Biochemist: What are the two sequences?

Structural biologist: The target is a DUF4830 domain-containing protein from Anaerotruncus colihominis: MKRNTWLKPVALLVIIFALFQSGKTRRQDFYIRIYQMQDGVRGALVKSVEGPLRKADDYAPQINELAGILAPSEAYGGVLDPSGALYEITIGPVDKDKNELIYFVYFQDGRILLRIENSASGTPLYQVAARPPEAFLTYIDS

The starting binder is a nanobody: QVQLVESGGGLVQPGRSLRLSCAASGYTGTFAVMAWYRQAPGKQRELVASIYEDGEAYYADSVKGRFTISRDNGKNTVYLQMNSLKPEDTAVYYCNVFLPFYWGQGTQVTVSS

Backbone model:
Amino acid sequence: MKRNTWLKPVALLVIIFALFQSGKTRRQDFYIRIYQMQDGVRGALVKSVEGPLRKADDYAPQINELAGILAPSEAYGGVLDPSGALYEITIGPVDKDKNELIYFVYFQDGRILLRIENSASGTPLYQVAARPPEAFLTYIDS
Amino acid sequence: QVQLVESGGGLVQPGRSLRLSCAASGYTGTFAVMAWYRQAPGKQRELVASIYEDGEAYYADSVKGRFTISRDNGKNTVYLQMNSLKPEDTAVYYCNVFLPFYWGQGTQVTVSS
Repeated sequence: MKRNTWLKPVALLVIIFALFQSGKTRRQDFYIRIYQMQDGVRGALVKSVEGPLRKADDYAPQINELAGILAPSEAYGGVLDPSGALYEITIGPVDKDKNELIYFVYFQDGRILLRIENSASGTPLYQVAARPPEAFLTYIDS
Repeated sequence: QVQLVESGGGLVQPGRSLRLSCAASGYTGTFAVMAWYRQAPGKQRELVASIYEDGEAYYADSVKGRFTISRDNGKNTVYLQMNSLKPEDTAVYYCNVFLPFYWGQGTQVTVSS
């Protein structure tokens, strides 16, 4: 009976690398902050969600609900100026002083319209969300 | 942590089909929405399709009638059936949950003669 001992050094390196990854793995902490907007100026903070995303943890269900409310049904063909926004949603990693995503929220004709800005793009996206404004209003009151 | 793993990409000729899969882990609930995005070189990442937990789905105009999104909630897996592929469908395809902030690693789709 012969065993392949050549793989022991490789397996050891993989184990050491895996232990290094798990022993120093950072939680990915994110904030979501929702501000009321008035004439293009950020107003009151009306909702704040912050913390690691984990199974059945306090924050993942709230992020999941917001994602469902904001999920796009189609592109919006017009232009949306931030001065007309009702709400601003800022999303980013807690350990960095930089928003990764900004949503500007508009209610028009019974629909949620979105202007989406991210740090990797210079051109905003304009979208129509699939859910109506009352879903969003219920979310921020909860 | 939520983790997303895309698979099923490849090189195909125009007119052929591919089926993409994305397995999500790290959430014990059902995702409210799962989505596919794509990014071609030098272009902005764009929505391809999204699907709610009840099966309600939305598509970009450029893929309507050719692509079908579906999901298996028991496996937290989303699929993209891509029929009648065109060279302009060439991109890295990403699956997404929890808003466009959380992405998988992507899977390359290349449609070329």

Numbering is sequential along each chain, not an antibody scheme. All structures and binding effects here are computed and would need confirming by experiment.

Biochemist: Where does the nanobody sit?

Structural biologist: Against a target helix carrying Ile63, Asn64 and Ala67, and the neighbouring strands and loops. CDR1 and CDR3 meet the helix, while CDR2 reaches toward the target's Ala130 and Arg131.

Biochemist: Our first mutant takes the binder's phenylalanine 31 to lysine and phenylalanine 98 to methionine. What happens?

Structural biologist: A large predicted loss, with no reliable binding pose. In the parent, Phe31 in CDR1 grazes target Asn64, and Phe98 in CDR3 rests on target Ile63 and Asn64. The contacts don't reveal which substitution is responsible.

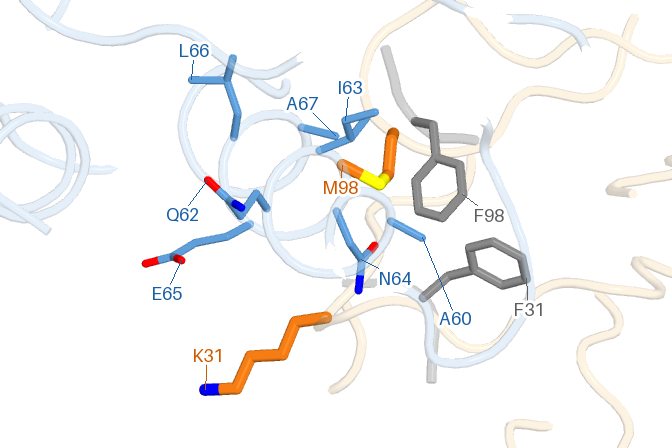
Phenylalanine 31 to lysine and phenylalanine 98 to methionine, overlaid on the parent pose near target Ile63 and Asn64, with old side chains gray, new ones orange and target residues blue. Dashes in these pictures mark polar contacts in a single prediction; the discussion ignores those that don't recur across predictions.

Biochemist: And glycine 26 to arginine, tyrosine 27 to asparagine and leucine 99 to tyrosine?

Structural biologist: Predicted affinity is far lower, and the placement uncertain. The CDR1 pair only skims the target, but the parent's Leu99 nestles among target Leu66, Ala67, Leu70 and Ile91. Tyrosine may be too bulky and polar for that hydrophobic patch.

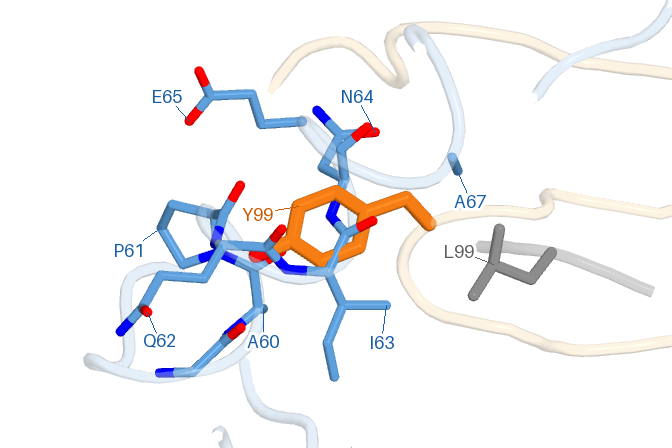
Leucine 99 to tyrosine, overlaid on the parent pose near target Ile63 and Ala67.

Biochemist: Tyrosine 52 to asparagine, phenylalanine 101 to leucine and tyrosine 102 to glutamate?

Structural biologist: A large predicted loss, without a dependable pose. The parent's Tyr52, in CDR2, hydrogen-bonds to the target's Gly68 backbone and covers Ala71, Ala130 and Arg131, a spread asparagine probably cannot match. Both replaced CDR3 rings lean on target Phe30, so blame is unclear.

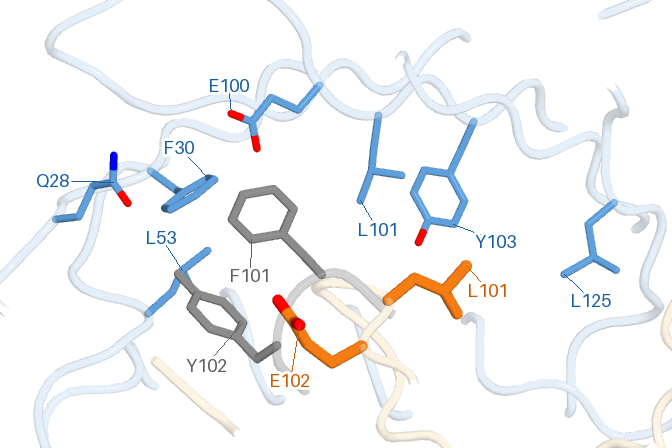
Phenylalanine 101 to leucine and tyrosine 102 to glutamate, near target Phe30, Leu53 and Leu101.

Biochemist: What about tyrosine 52 to alanine with tyrosine 102 to glutamine?

Structural biologist: Predicted affinity falls steeply, and no convincing complex forms. Alanine has neither the ring nor the hydroxyl that Tyr52 offers target Gly68, and glutamine may poorly replace Tyr102 against target Phe30 and Leu53.

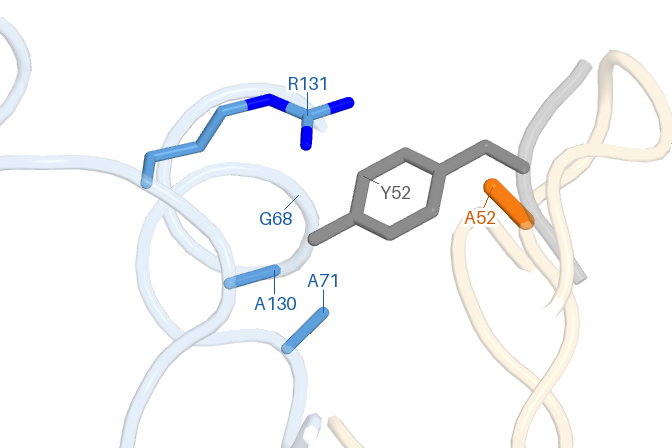
Tyrosine 52 to alanine, near target Gly68, Ala71 and Arg131.

Biochemist: Tyrosine 27 to tryptophan, phenylalanine 31 to leucine and phenylalanine 98 to arginine?

Structural biologist: The predicted loss is large, the pose unresolved. Both CDR1 residues make only glancing contact in the parent. Arginine would bring charge against target Ile63, plausibly a poor exchange for a nonpolar ring.

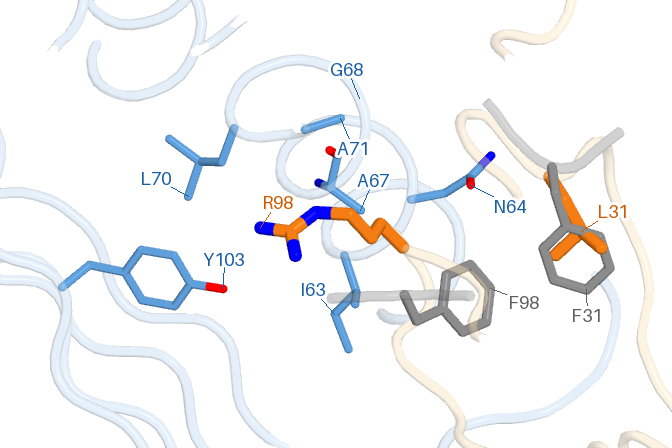
Phenylalanine 98 to arginine and phenylalanine 31 to leucine, overlaid on the parent pose near target Ile63 and Asn64.

Biochemist: Tyrosine 52 to tryptophan and proline 100 to tyrosine?

Structural biologist: Much lower predicted affinity, with no trustworthy placement. Tryptophan may not fit between target Gly68 and Arg131, and a large ring replaces a CDR3 proline that only brushes target Leu101.

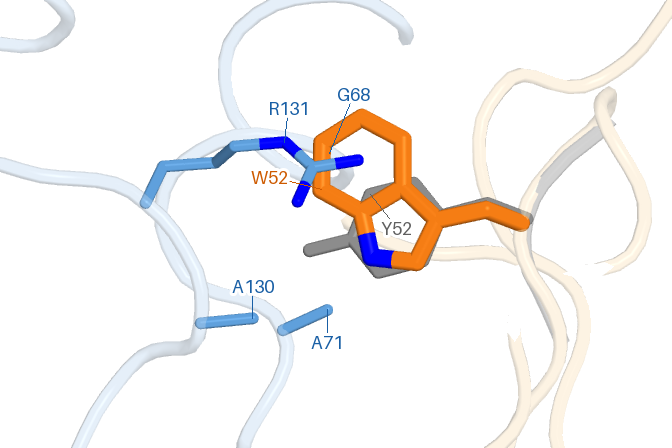
Tyrosine 52 to tryptophan, overlaid on the parent pose near target Gly68 and Arg131.

Biochemist: How do valine 33 to threonine and tyrosine 58 to aspartate fare?

Structural biologist: They give a large predicted loss and no settled pose. The parent's Val33 in CDR1 contacts target Ala67 and Ala71, and Tyr58 in CDR2 lies on target Ser73 and Ala130. More polar replacements probably suit those small side chains poorly.

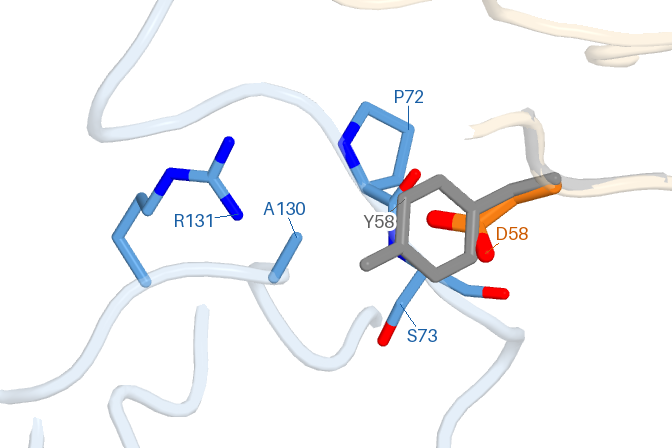
Tyrosine 58 to aspartate, overlaid on the parent pose near target Ser73 and Ala130.

Biochemist: Phenylalanine 31 to leucine, alanine 32 to glutamate and phenylalanine 98 to tyrosine?

Structural biologist: Predicted affinity is far lower, the binding mode unclear. The parent's Ala32 sits against target Asn64 and hydrogen-bonds to it through the backbone, so glutamate may lack room. The added hydroxyl at 98 could also interfere.

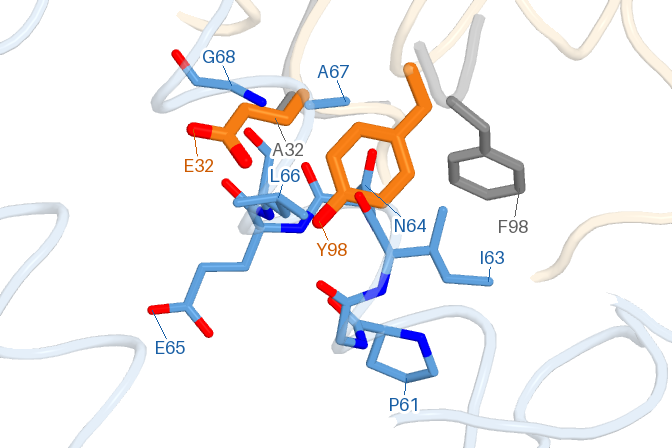
Alanine 32 to glutamate and phenylalanine 98 to tyrosine, overlaid on the parent pose near target Ile63 and Asn64.

Biochemist: Threonine 28 to alanine, tyrosine 52 to phenylalanine and phenylalanine 101 to histidine?

Structural biologist: A predicted loss, with a shifted pose. The binder's Phe52 keeps the ring packing but loses the hydrogen bond to target Gly68, suggesting the hydroxyl contributes. Its His101 also moves to target Ile116, Ala28 gives up a faint contact, and Ala32 loses its bond to target Asn64.

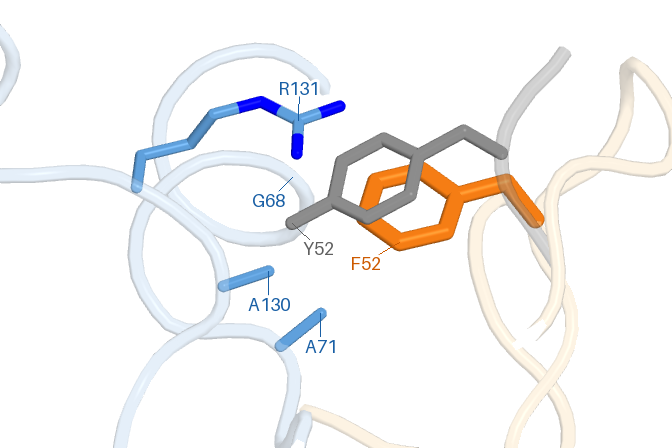
Tyrosine 52 to phenylalanine, near target Gly68, Ala130 and Arg131.

Biochemist: Tyrosine 27 to arginine, tyrosine 52 to proline and proline 100 to tyrosine?

Structural biologist: Predicted affinity drops sharply. The binder shifts, and its Tyr100 gains packing on target Ile63 and a hydrogen bond to Asn64. But Arg27 stays peripheral, Pro52 makes no lasting contact, and the binder's Glu56 loses its salt bridge to target Arg131. The new contacts apparently cannot offset a loosened CDR2.

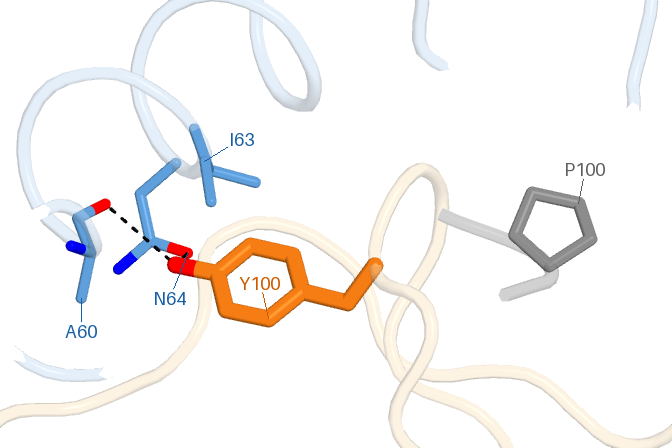
Proline 100 to tyrosine near target Ile63 and Asn64, with the parent overlaid on the new pose.

Biochemist: Glutamate 56 to serine and tyrosine 58 to leucine?

Structural biologist: A large predicted loss, with the binder displaced. Serine cannot form the salt bridge to target Arg131, and leucine keeps target Ser73 but misses Ala130. Together they seem to release CDR2 from that loop.

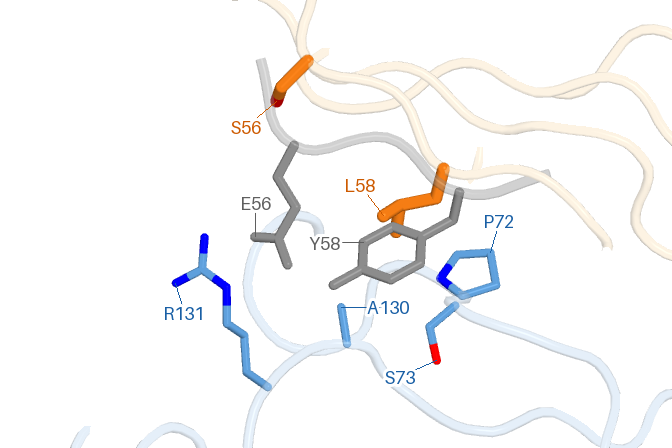
Glutamate 56 to serine and tyrosine 58 to leucine, near target Ser73, Ala130 and Arg131.

Biochemist: Phenylalanine 31 to leucine, alanine 32 to glycine and proline 100 to asparagine?

Structural biologist: A predicted gain, so this mutant becomes the parent. Its Leu31 has no steady contact, Gly32 loses the bond to target Asn64, and Asn100 lightly touches target Tyr59, Leu101 and Tyr103. These contacts hardly explain the gain. Replacing proline may let CDR3 resettle, since its Phe98 now reaches target Leu70.

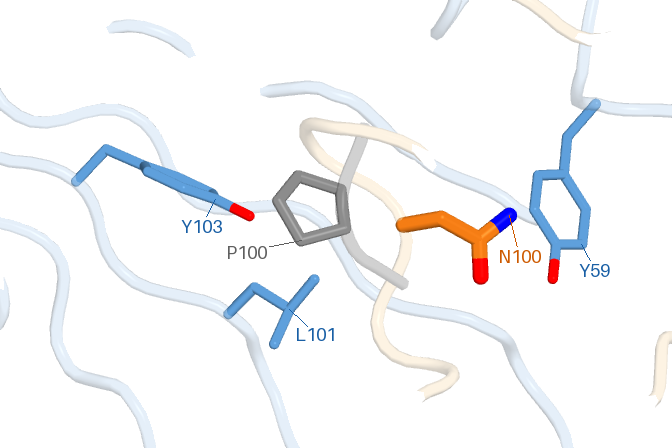
Proline 100 to asparagine, near target Tyr59, Leu101 and Tyr103.

Biochemist: From there, phenylalanine 98 to lysine and leucine 99 to tyrosine?

Structural biologist: Predicted affinity is far lower, with no credible pose. This parent's Phe98 contacts target Ala67, Leu70, Ala71, Pro72 and Ile116, and its Leu99 meets Leu66 and Ile91. Such nonpolar surroundings probably disfavor both a charge and a bulky phenol.

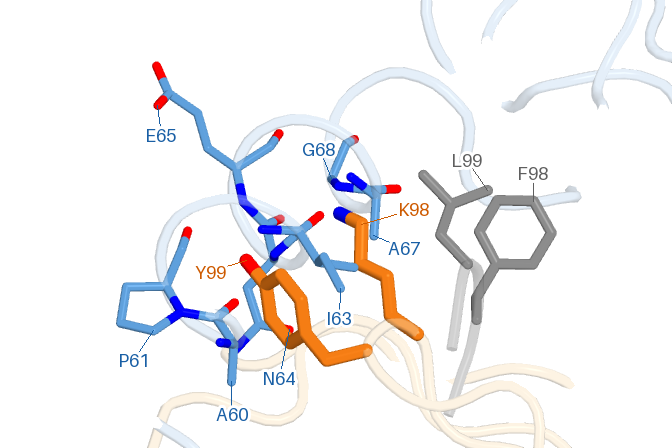
Phenylalanine 98 to lysine and leucine 99 to tyrosine, overlaid on the parent pose near target Ile63 and Ala67.

Biochemist: Serine 50 to glycine, glutamate 56 to aspartate and tyrosine 102 to tryptophan?

Structural biologist: A large predicted loss, leaving the placement in doubt. The parent's Ser50 hydrogen-bonds to the target's Pro72 backbone, and glycine lacks its hydroxyl. Aspartate may be too short to reach target Arg131. The binder's Tyr102 only grazes target Tyr59, so tryptophan's role is unclear.

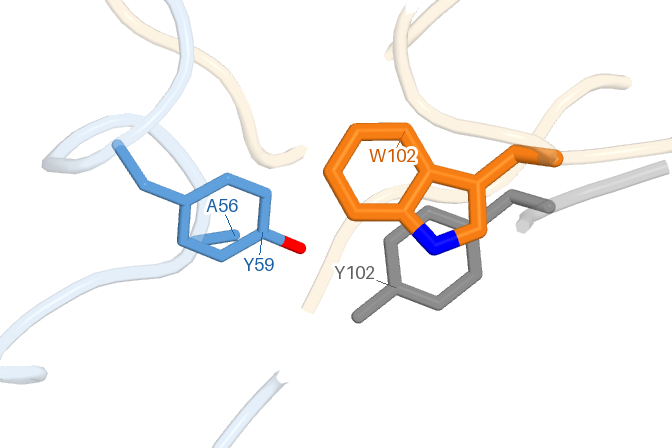
Tyrosine 102 to tryptophan, overlaid on the parent pose near target Ala56 and Tyr59.

Biochemist: Glycine 32 to alanine, tyrosine 58 to phenylalanine and phenylalanine 101 to leucine?

Structural biologist: Predicted affinity is higher, and all three carry forward. The pose shifts, and the restored Ala32 regains its packing and backbone bond with target Asn64. The binder's Phe58 loses a hydrogen bond to target Arg131 but still covers Ser73 and Ala130, suggesting the ring matters more. Leucine at 101 keeps contact with the target's own Leu101 and adds Ile91. No substitution can be credited alone.

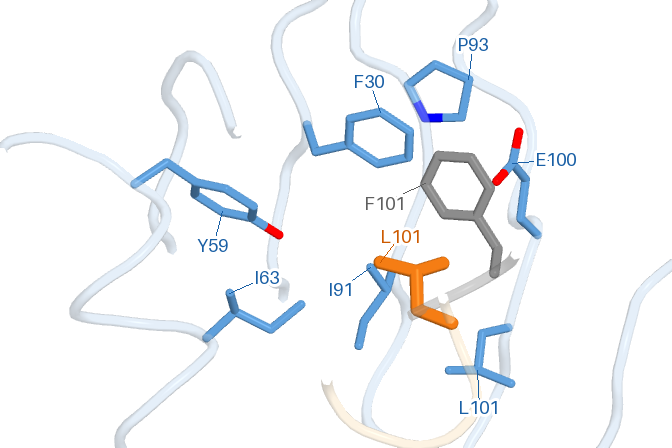
Phenylalanine 101 to leucine, near target Ile63, Ile91 and Leu101.

Biochemist: Glutamate 53 to serine and phenylalanine 98 to methionine?

Structural biologist: A predicted gain, making this the new parent. Position 53 in CDR2 has no steady contact either way. The binder's Met98 keeps target Ile63 and Asn64 and trades Leu53 for Ala60, while its Asn100 takes over a backbone bond to target Tyr103 from Leu99. Flexible methionine may fit the helix better. It also appears in the first mutant, so that predicted loss may reflect Lys31 or the different parent.

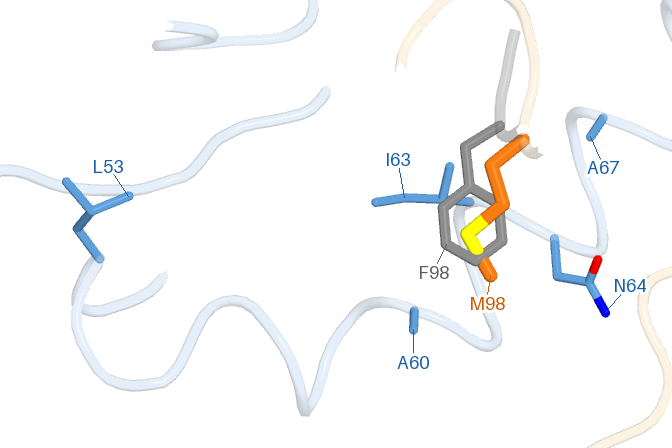
Phenylalanine 98 to methionine, near target Ala60, Ile63 and Asn64.

Biochemist: Which design is best overall?

Structural biologist: That last mutant, with a confidently modelled interface and far higher predicted affinity than the start: QVQLVESGGGLVQPGRSLRLSCAASGYTGTLAVMAWYRQAPGKQRELVASIYSDGEAFYADSVKGRFTISRDNGKNTVYLQMNSLKPEDTAVYYCNVMLNLYWGQGTQVTVSS

It carries forward Leu31, Ser53, Phe58, Met98, Asn100 and Leu101.

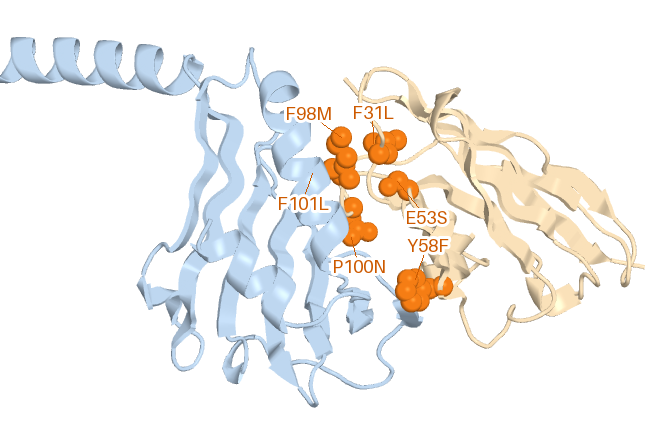
The final complex, with the target pale blue, the binder pale orange and side chains that differ from the start as orange spheres.

Biochemist: So what does this target want from a binder?

Structural biologist: The predictions favor flexible, nonpolar CDR3 side chains, Met98, Leu99 and Leu101, against the target's helix and adjoining strands, with Asn100 hydrogen-bonding to target Tyr103. In CDR1 they favor small Ala32 against target Asn64 and nonpolar Val33 against target Ala71. In CDR2, they favor Ser50 and Tyr52 bonding to the target backbone, Glu56 pairing with target Arg131, and an aromatic ring at 58.

Though always tested in combination, the changes they disfavor are charge at 32 or 98, tyrosine at 99, shortening Glu56, losing the ring at 58, and every replacement tried for Tyr52.